Scientist: The target is a Fic family protein from Mycobacterium avium complex: MPLALDGSLPLNELLSDYFVRDLHARLFGPVWNWAGRWRRLEFNIGVAPEQIAVELRNALDTIAYRWERTEDWTPRQLGIVVHAETVRIHPFVDGNGRTTRFLADLVFAAAQNPTQLQYDWDLDKTR

The starting binder is a nanobody: QVQLQESGGGLVQPGGSLRLSCAASGTTIRFRKMGWYRQAPGKERELVASIRSDGDTYYAESVEGRFTISRDNVKNTLYLQMNSLKPEDTAMYYCRDKNSDSWGQGTQVTVSS

The two are predicted to dock like this:
Amino acid sequence: MPLALDGSLPLNELLSDYFVRDLHARLFGPVWNWAGRWRRLEFNIGVAPEQIAVELRNALDTIAYRWERTEDWTPRQLGIVVHAETVRIHPFVDGNGRTTRFLADLVFAAAQNPTQLQYDWDLDKTR
Amino acid sequence: QVQLQESGGGLVQPGGSLRLSCAASGTTIRFRKMGWYRQAPGKERELVASIRSDGDTYYAESVEGRFTISRDNVKNTLYLQMNSLKPEDTAMYYCRDKNSDSWGQGTQVTVSS
């Protein structure tokens, strides 16, 4: 699926640890054979490598919940929060800056184009 | 470009009722996160009621049981039904579309005897 900034990618897909890996792989796959793989090296920045998946999943799920259920963020602020959390976690050996900024832009666009019920758990059950 | 136009404000006696309307253009409101805010003179703007993408609603404690937010997807209009109005409800009321971070110009509600 192409990476377009027109808001067509659904927010629930963008706010997933799977998509963060997929995005890095798409951006850097031509450059690095390890693109899309979590960092395995302990760095002075970021969370411990074994915590990356759990930390990212928890952060993105919390962000999704707050976006839907509170008035905490504008759409632009939502993108900024996603960027800040992914920078904090530092999931990859390299390419984190471009990945996190592009993810934030995708999130900002998606927040402005709700074309279906999202986060309504009954929607997925064909009712 | 999303545009929001409020109407329905006015002068009303305590215990009275008003229905505010917010007509939206430039988008359909069906799945949007929308709300009503109010601002009294010298006070900060506060959330009064909101409706979420799934239709679930939230109300500030000060208005719960008296105010009802709803939307009409055919008319593309958000409503705030205000019953049992009190002098402390006096404020400029604003419609907001959270998804576009858009605000209406406001409609004045004045509750006085």
């Amino acid at each position: 699926m192409p990476l377009a900034l027109d808001g067509s990618l659904p927010l629930n897909e963008l706010l997933s640890d799977y998509f963060v890996r997929d995005l890095h792989a798409r951006l850097f796959g031509p450059v690095w054979n390890w693109a899309g793989r979590w960092r395995r090296l302990e760095f002075n920045i970021g969370v411990a490598p074994e915590q990356i998946a759990v930390e990212l999943r928890n952060a993105l799920d919390t962000i999704a919940y707050r976006w839907e259920r509170t008035e905490d963020w504008t759409p632009r602020q939502l993108g900024i929060v996603v960027h800040a959390e992914t920078v904090r976690i530092h999931p990859f050996v390299d390419g984190n800056g471009r990945t996190t900024r592009f993810l934030a832009d995708l999130v900002f666009a998606a927040a402005q184009n709700p074309t279906q019920l999202q986060y309504d758990w009954d929607l997925d059950k064909t009712r | 470009q999303v545009q929001l136009q409020e109407s329905g404000g006015g002068l009303v006696q305590p215990g009275g009722s008003l229905r505010l309307s917010c007509a939206a253009s430039g988008t359909t409101i069906r799945f949007r996160k929308m709300g009503w805010y109010r601002q009294a003179p010298g006070k900060e703007r506060e959330l009064v009621a909101s409706i979420r993408s799934d239709g679930d609603t939230y109300y500030a404690e000060s208005v719960e049981g008296r105010f009802t937010i709803s939307r009409d997807n055919v008319k593309n209009t958000l409503y705030l039904q205000m019953n049992s109005l009190k002098p402390e409800d006096t404020a400029m009321y604003y419609c907001r579309d959270k998804n576009s971070d858009s605000w209406g110009q406001g409609t004045q509600v004045t509750v006085s005897s």

How does it sit?

Colleague: Numbering each chain sequentially, without an antibody scheme, binder K33 and K98 hydrogen-bond to the target backbone around W67. In CDR2, R52 lies against target E68 and R69, S53 hydrogen-bonds to E68, and D54 and D56 form salt bridges with R69. Framework Y37 and L47 meet target E71. Binder F31, R32 and N99 gather around the target's P114 loop, while D101 rests on target T74.

All structures here, and all gains, losses and ties, are computed rather than measured. Each round makes replacements in the baseline, the best binder so far.

Scientist: What happens with K33G, R52I and S53N?

Colleague: The predicted effect is strongly negative, and no reliable pose emerges. Glycine in CDR1 removes the side chain reaching target W67 and E68, and isoleucine cannot supply arginine's hydrogen bond to target R69's backbone. Any of the three could contribute. The starting design remains the baseline.

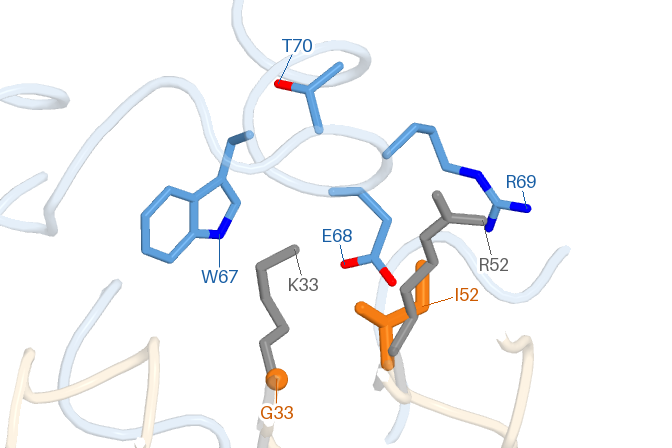
K33G and R52I overlaid on the earlier pose, with old side chains gray, new ones orange and target W67 through T70 blue. Here and below, any dashes link polar atoms that lie close in one sampled model; the text counts only contacts that most of the models share.

Scientist: And F31Y, K33I and R52K?

Colleague: That design is far more likely to bind, by the model. I33 keeps the packing against target W67 and E68 without lysine's backbone hydrogen bonds. K52 trades a hydrogen bond to target R69 for a salt bridge with E71. Y31 covers less of the target loop, just T115 and Q116, while binder D101 gains target P75. A hydrophobic side chain may suit the tryptophan better than a charged one, though no replacement is isolated. All three enter the baseline.

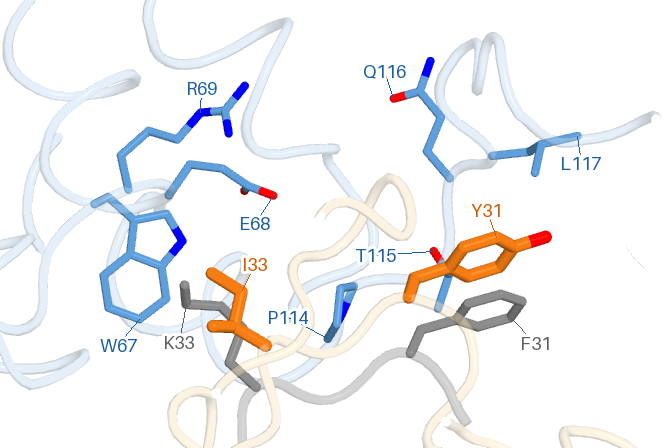
F31Y and K33I with target W67, E68 and the P114 loop.

Scientist: What about I33M with K52N?

Colleague: The calculation strongly disfavors them and cannot place the binder with confidence. Flexible methionine may fit target W67 less snugly, and neutral asparagine cannot keep the salt bridge to target E71.

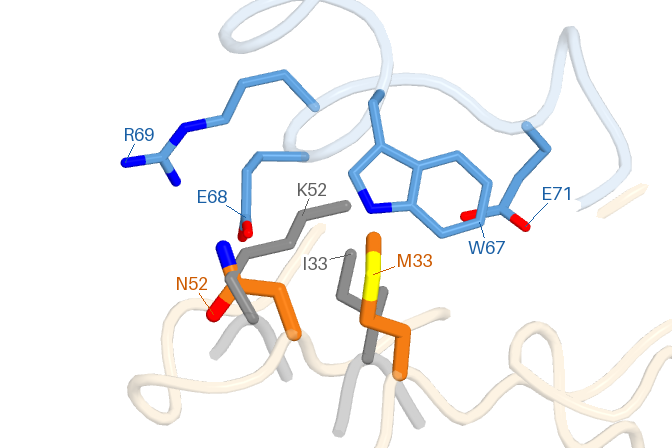
I33M and K52N with target W67, E68, R69 and E71.

Scientist: How do I33Y, K52Q and K98M fare?

Colleague: The modelled interaction gets much weaker, with the pose uncertain. Tyrosine may crowd target W67, glutamine lacks the charge that pairs with target E71, and methionine in CDR3 lacks lysine's ability to hydrogen-bond to the target backbone at W67 and T70.

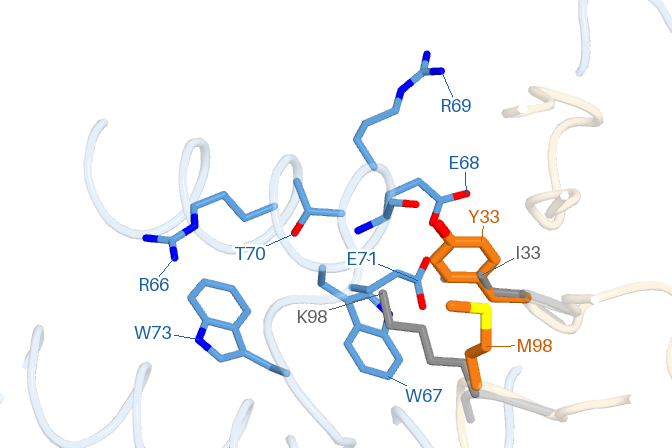
K98M and I33Y overlaid on the earlier pose, near target W67, E68 and T70.

Scientist: Suppose the replacements are Y31R, R32K and S53Q?

Colleague: Binding is predicted to be far less likely. R31 keeps target Q116 but loses T115. K32 stays against target P114 without the hydrogen bond that baseline R32 makes to target Q112's backbone. Q53 only grazes the target, losing serine's hydrogen bonds to E68. Staying polar does not ensure that a bond survives.

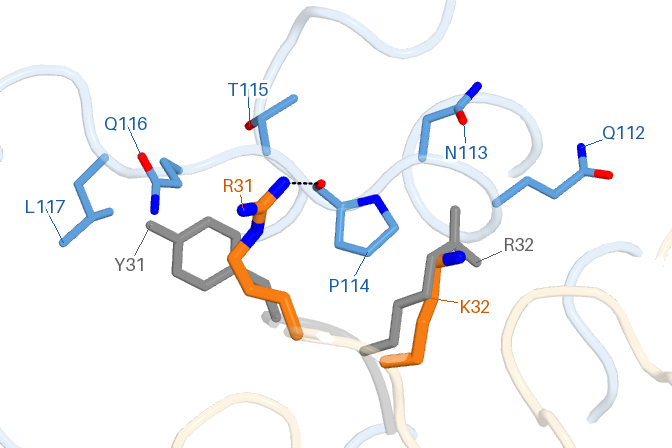
Y31R and R32K beside target Q112 through L117.

Scientist: What do Y31M, S53N and N99Y do?

Colleague: They have a large negative predicted effect and leave the placement unresolved. Methionine removes the ring lying on target T115 and Q116. Binder N99 normally bonds to target A111's backbone, where tyrosine may be too bulky, and serine's bonds to target E68 are also at risk.

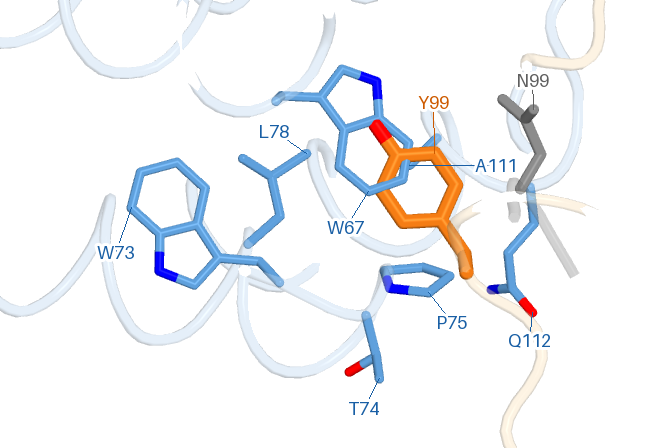
N99Y overlaid on the earlier pose, near target W67, P75 and A111.

Scientist: And D54N with D101W?

Colleague: The model finds that pair much less likely to bind and offers no dependable pose. Neutralizing binder D54 might ease repulsion from target E68, but any benefit is outweighed, perhaps because tryptophan is too large for aspartate's place against target T74 and P75.

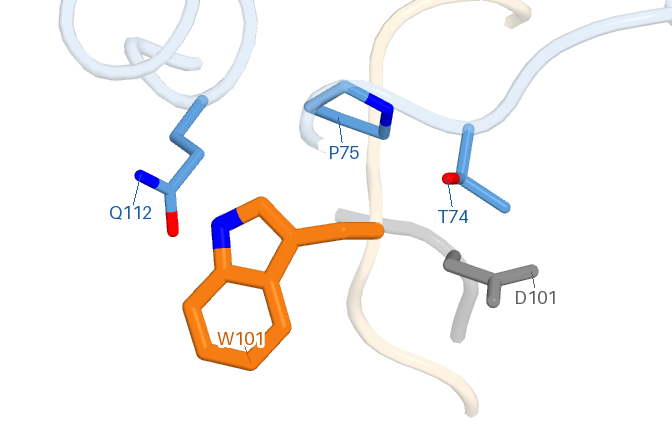
D101W with target T74, P75 and Q112.

Scientist: What comes of S53N and S100A?

Colleague: They are heavily disfavored by the calculation, and the new contacts are uncertain. Binder S100 only brushes target P75, whereas S53 bonds to target E68 through both backbone and side chain. That makes S53N the likelier cause, by inference.

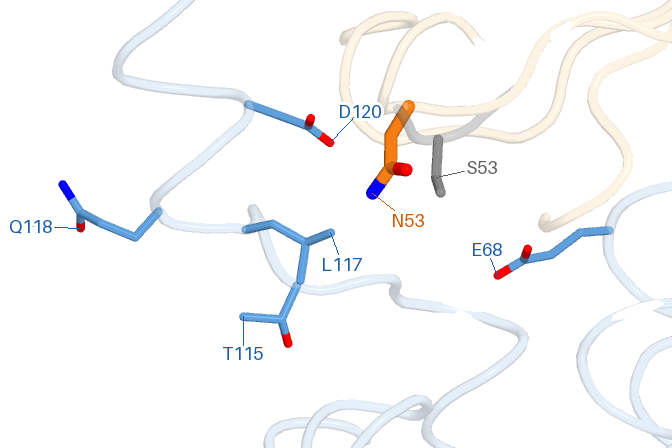
S53N with target E68, T115 and L117.

Scientist: How about M34L with K52R?

Colleague: The predicted effect is positive, and both join the baseline. Restored R52 gives up the salt bridge to target E71 and regains the hydrogen bond to target R69's backbone, despite the nearby like charge. Binder position 34 makes no steady target contact either way, so leucine might act through internal packing. The contacts alone do not explain the gain.

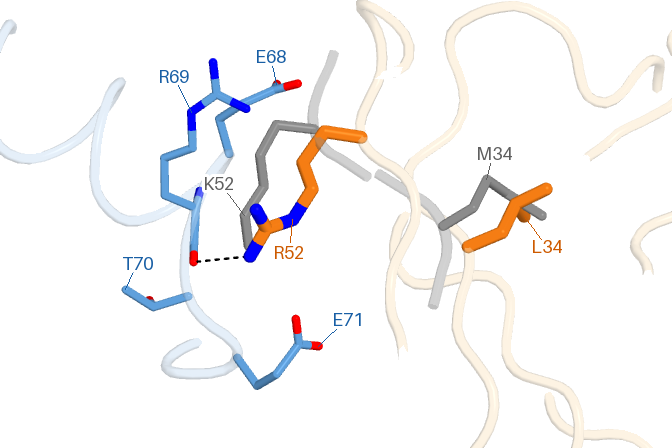
K52R and M34L with target E68 through E71.

Scientist: From there, what do R32Y and I33T give?

Colleague: A much weaker modelled interaction, with no settled pose. Tyrosine may not reproduce arginine's bond to target Q112's backbone, and threonine offers less hydrophobic surface to target W67.

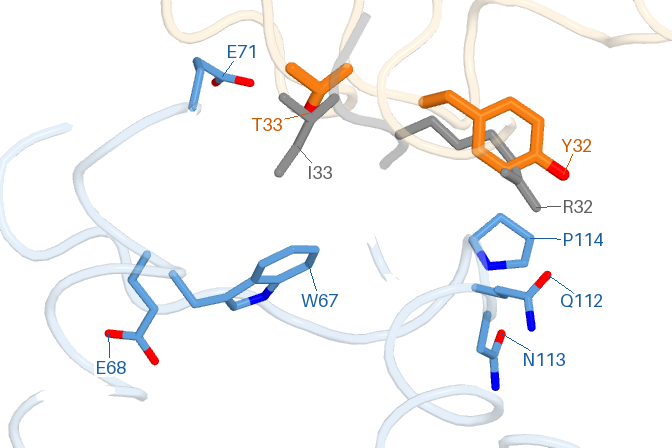
R32Y and I33T with target W67, E68, Q112 and P114.

Scientist: And S53W with N99K?

Colleague: The calculation strongly disfavors them, leaving the arrangement in doubt. Both put larger side chains where short ones hydrogen-bond, to target E68 and A111 respectively, so crowding is plausible.

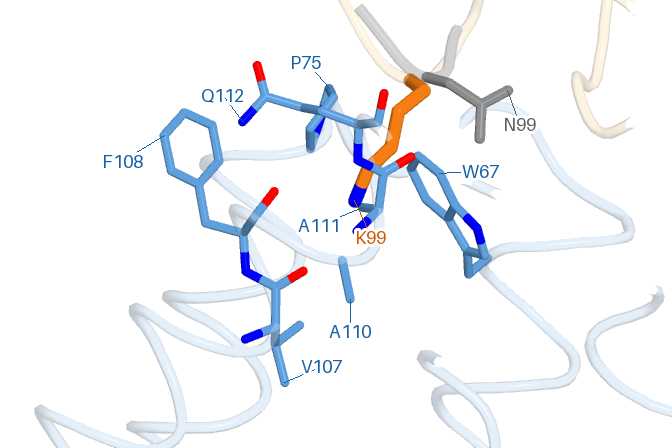
N99K overlaid on the earlier pose, near target W67, A111 and Q112.

Scientist: What about Y31H and D56N?

Colleague: That design is far less likely to bind, by the model. H31 keeps most of the target loop but loses L117. N56 loses the salt bridge to target R69 and scarcely reaches it. A new hydrogen bond from binder R52 to target E68's backbone does not compensate.

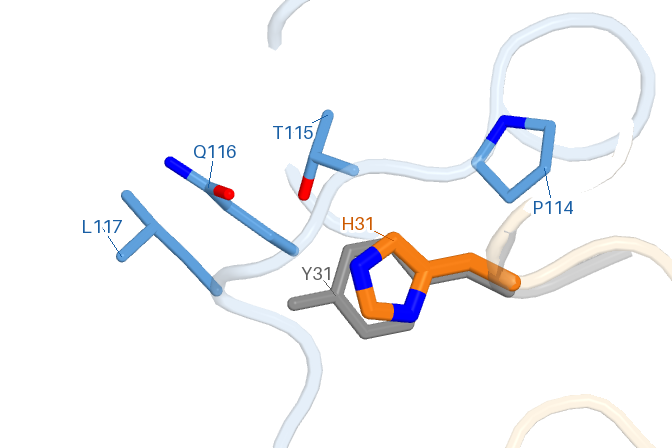
Y31H with target P114 through L117.

Scientist: How does Y31H do with S100E and D101E?

Colleague: The predicted effect is sharply negative, without a trustworthy pose. Besides shrinking the ring on the target's P114 loop, this puts adjacent, longer acidic side chains near target T74 and P75, where they may crowd or repel each other.

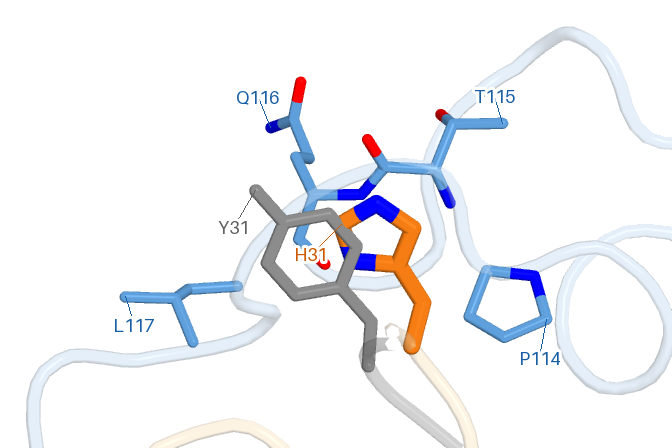
Y31H overlaid on the earlier pose, beside target P114 through L117.

Scientist: And D54E, S100G and D101N?

Colleague: The modelled interaction gets much weaker, and its geometry is unclear. In this baseline D54 forms a salt bridge with target R69, which extra length could disturb. Glycine may loosen CDR3, and asparagine removes a charge beside target T74 and P75.

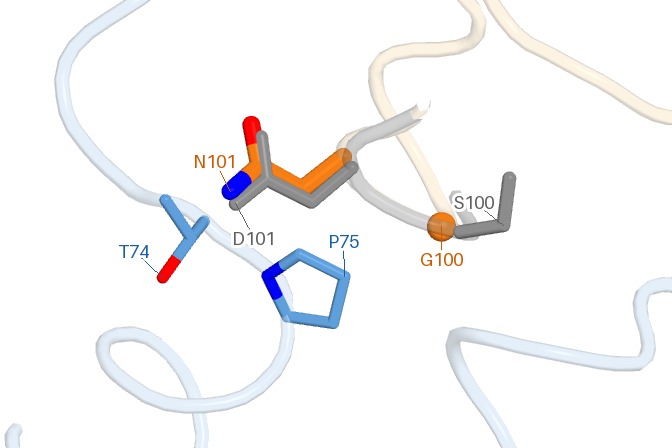
D101N and S100G overlaid on the earlier pose, near target T74 and P75.

Scientist: What happens with Y31H and S50T?

Colleague: The predicted effect is about neutral, so the baseline stays. H31 packs only against target P114, T50 skims target E71 as serine does, and binder R52 loses its packing on target E68. Histidine seems tolerable here, which points toward its companion replacements in the earlier Y31H rounds, including D56N.

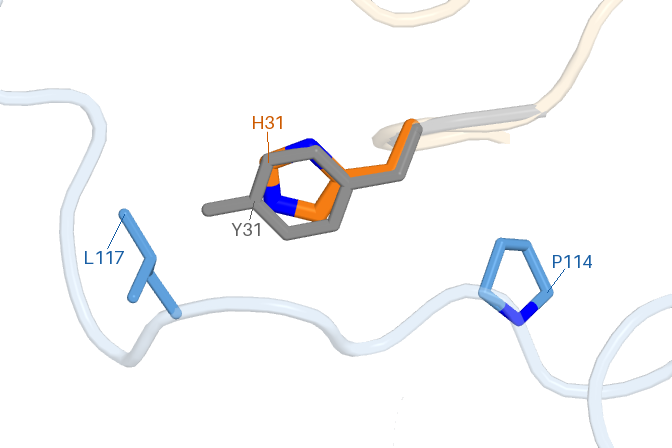
Y31H with target P114 and L117, the old binder overlaid on the new pose.

Scientist: How do Y31F, R52K and S53N fare?

Colleague: They are strongly disfavored by the calculation, which finds no convincing placement. Binder F31 and K52 each make target contacts in earlier baselines, so suspicion again falls on disturbing serine's bonds to target E68.

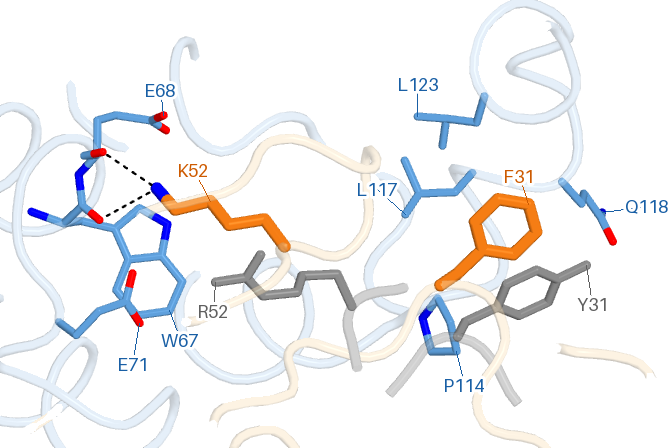
Y31F and R52K with target E68, E71, P114 and L117.

Scientist: And K98L with D101H?

Colleague: Predicted binding is much weaker, with no clear pose. Leucine's side chain cannot hydrogen-bond to the target backbone at W67 and T70, and histidine changes both shape and charge against target T74 and P75.

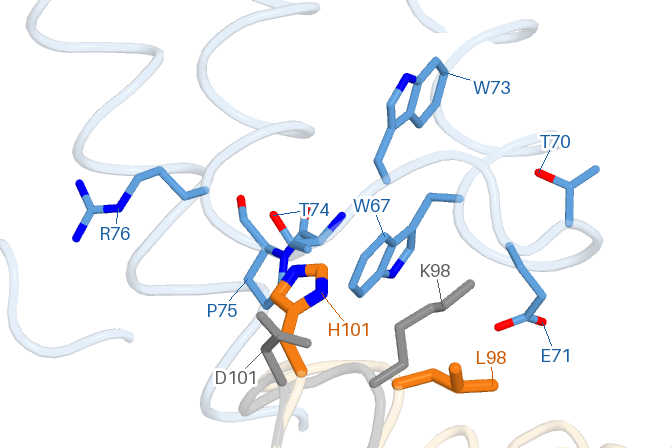
K98L and D101H overlaid on the earlier pose, near target W67, T70, T74 and P75.

Scientist: Which design comes out best overall?

Colleague: The one carrying F31Y, K33I and M34L, with R52 restored: QVQLQESGGGLVQPGGSLRLSCAASGTTIRYRILGWYRQAPGKERELVASIRSDGDTYYAESVEGRFTISRDNVKNTLYLQMNSLKPEDTAMYYCRDKNSDSWGQGTQVTVSS

By the model, it is far more likely to bind than the start, and its interface is confidently predicted.

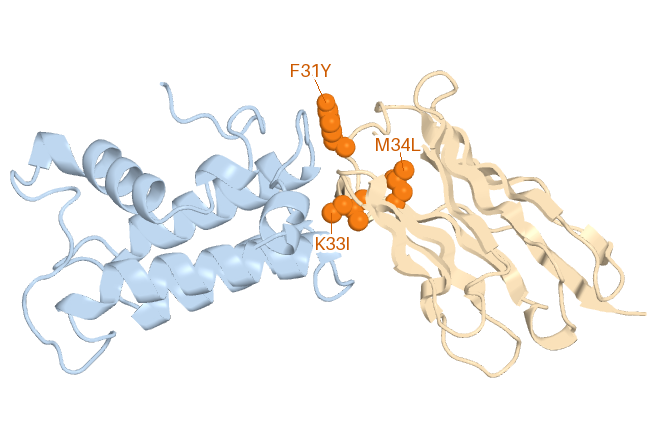
The whole final complex, target pale blue and binder pale orange, with side chains that differ from the start as orange spheres.

Scientist: So what does this target want from a binder?

Colleague: The predictions favor hydrophobic isoleucine at binder position 33 against target W67, and a ring at 31 on the target's P114 loop, with some freedom in its identity. Around these, binder R32, R52, K98 and N99 supply hydrogen bonds to the target backbone, with R52 favored alongside L34. Small, polar S53 serves target E68, acidic D54 and D56 pair with target R69, and D101 fits against target T74 and P75. Binder Y37, L47 and a salt bridge from R96 hold target E71.

The predictions disfavor designs that enlarge binder S53 or N99, make K98 hydrophobic, neutralize D56, lose the positive charge at 52, or replace R32, I33 or D101, even conservatively. Because every round combines replacements, these preferences for individual positions remain inferences.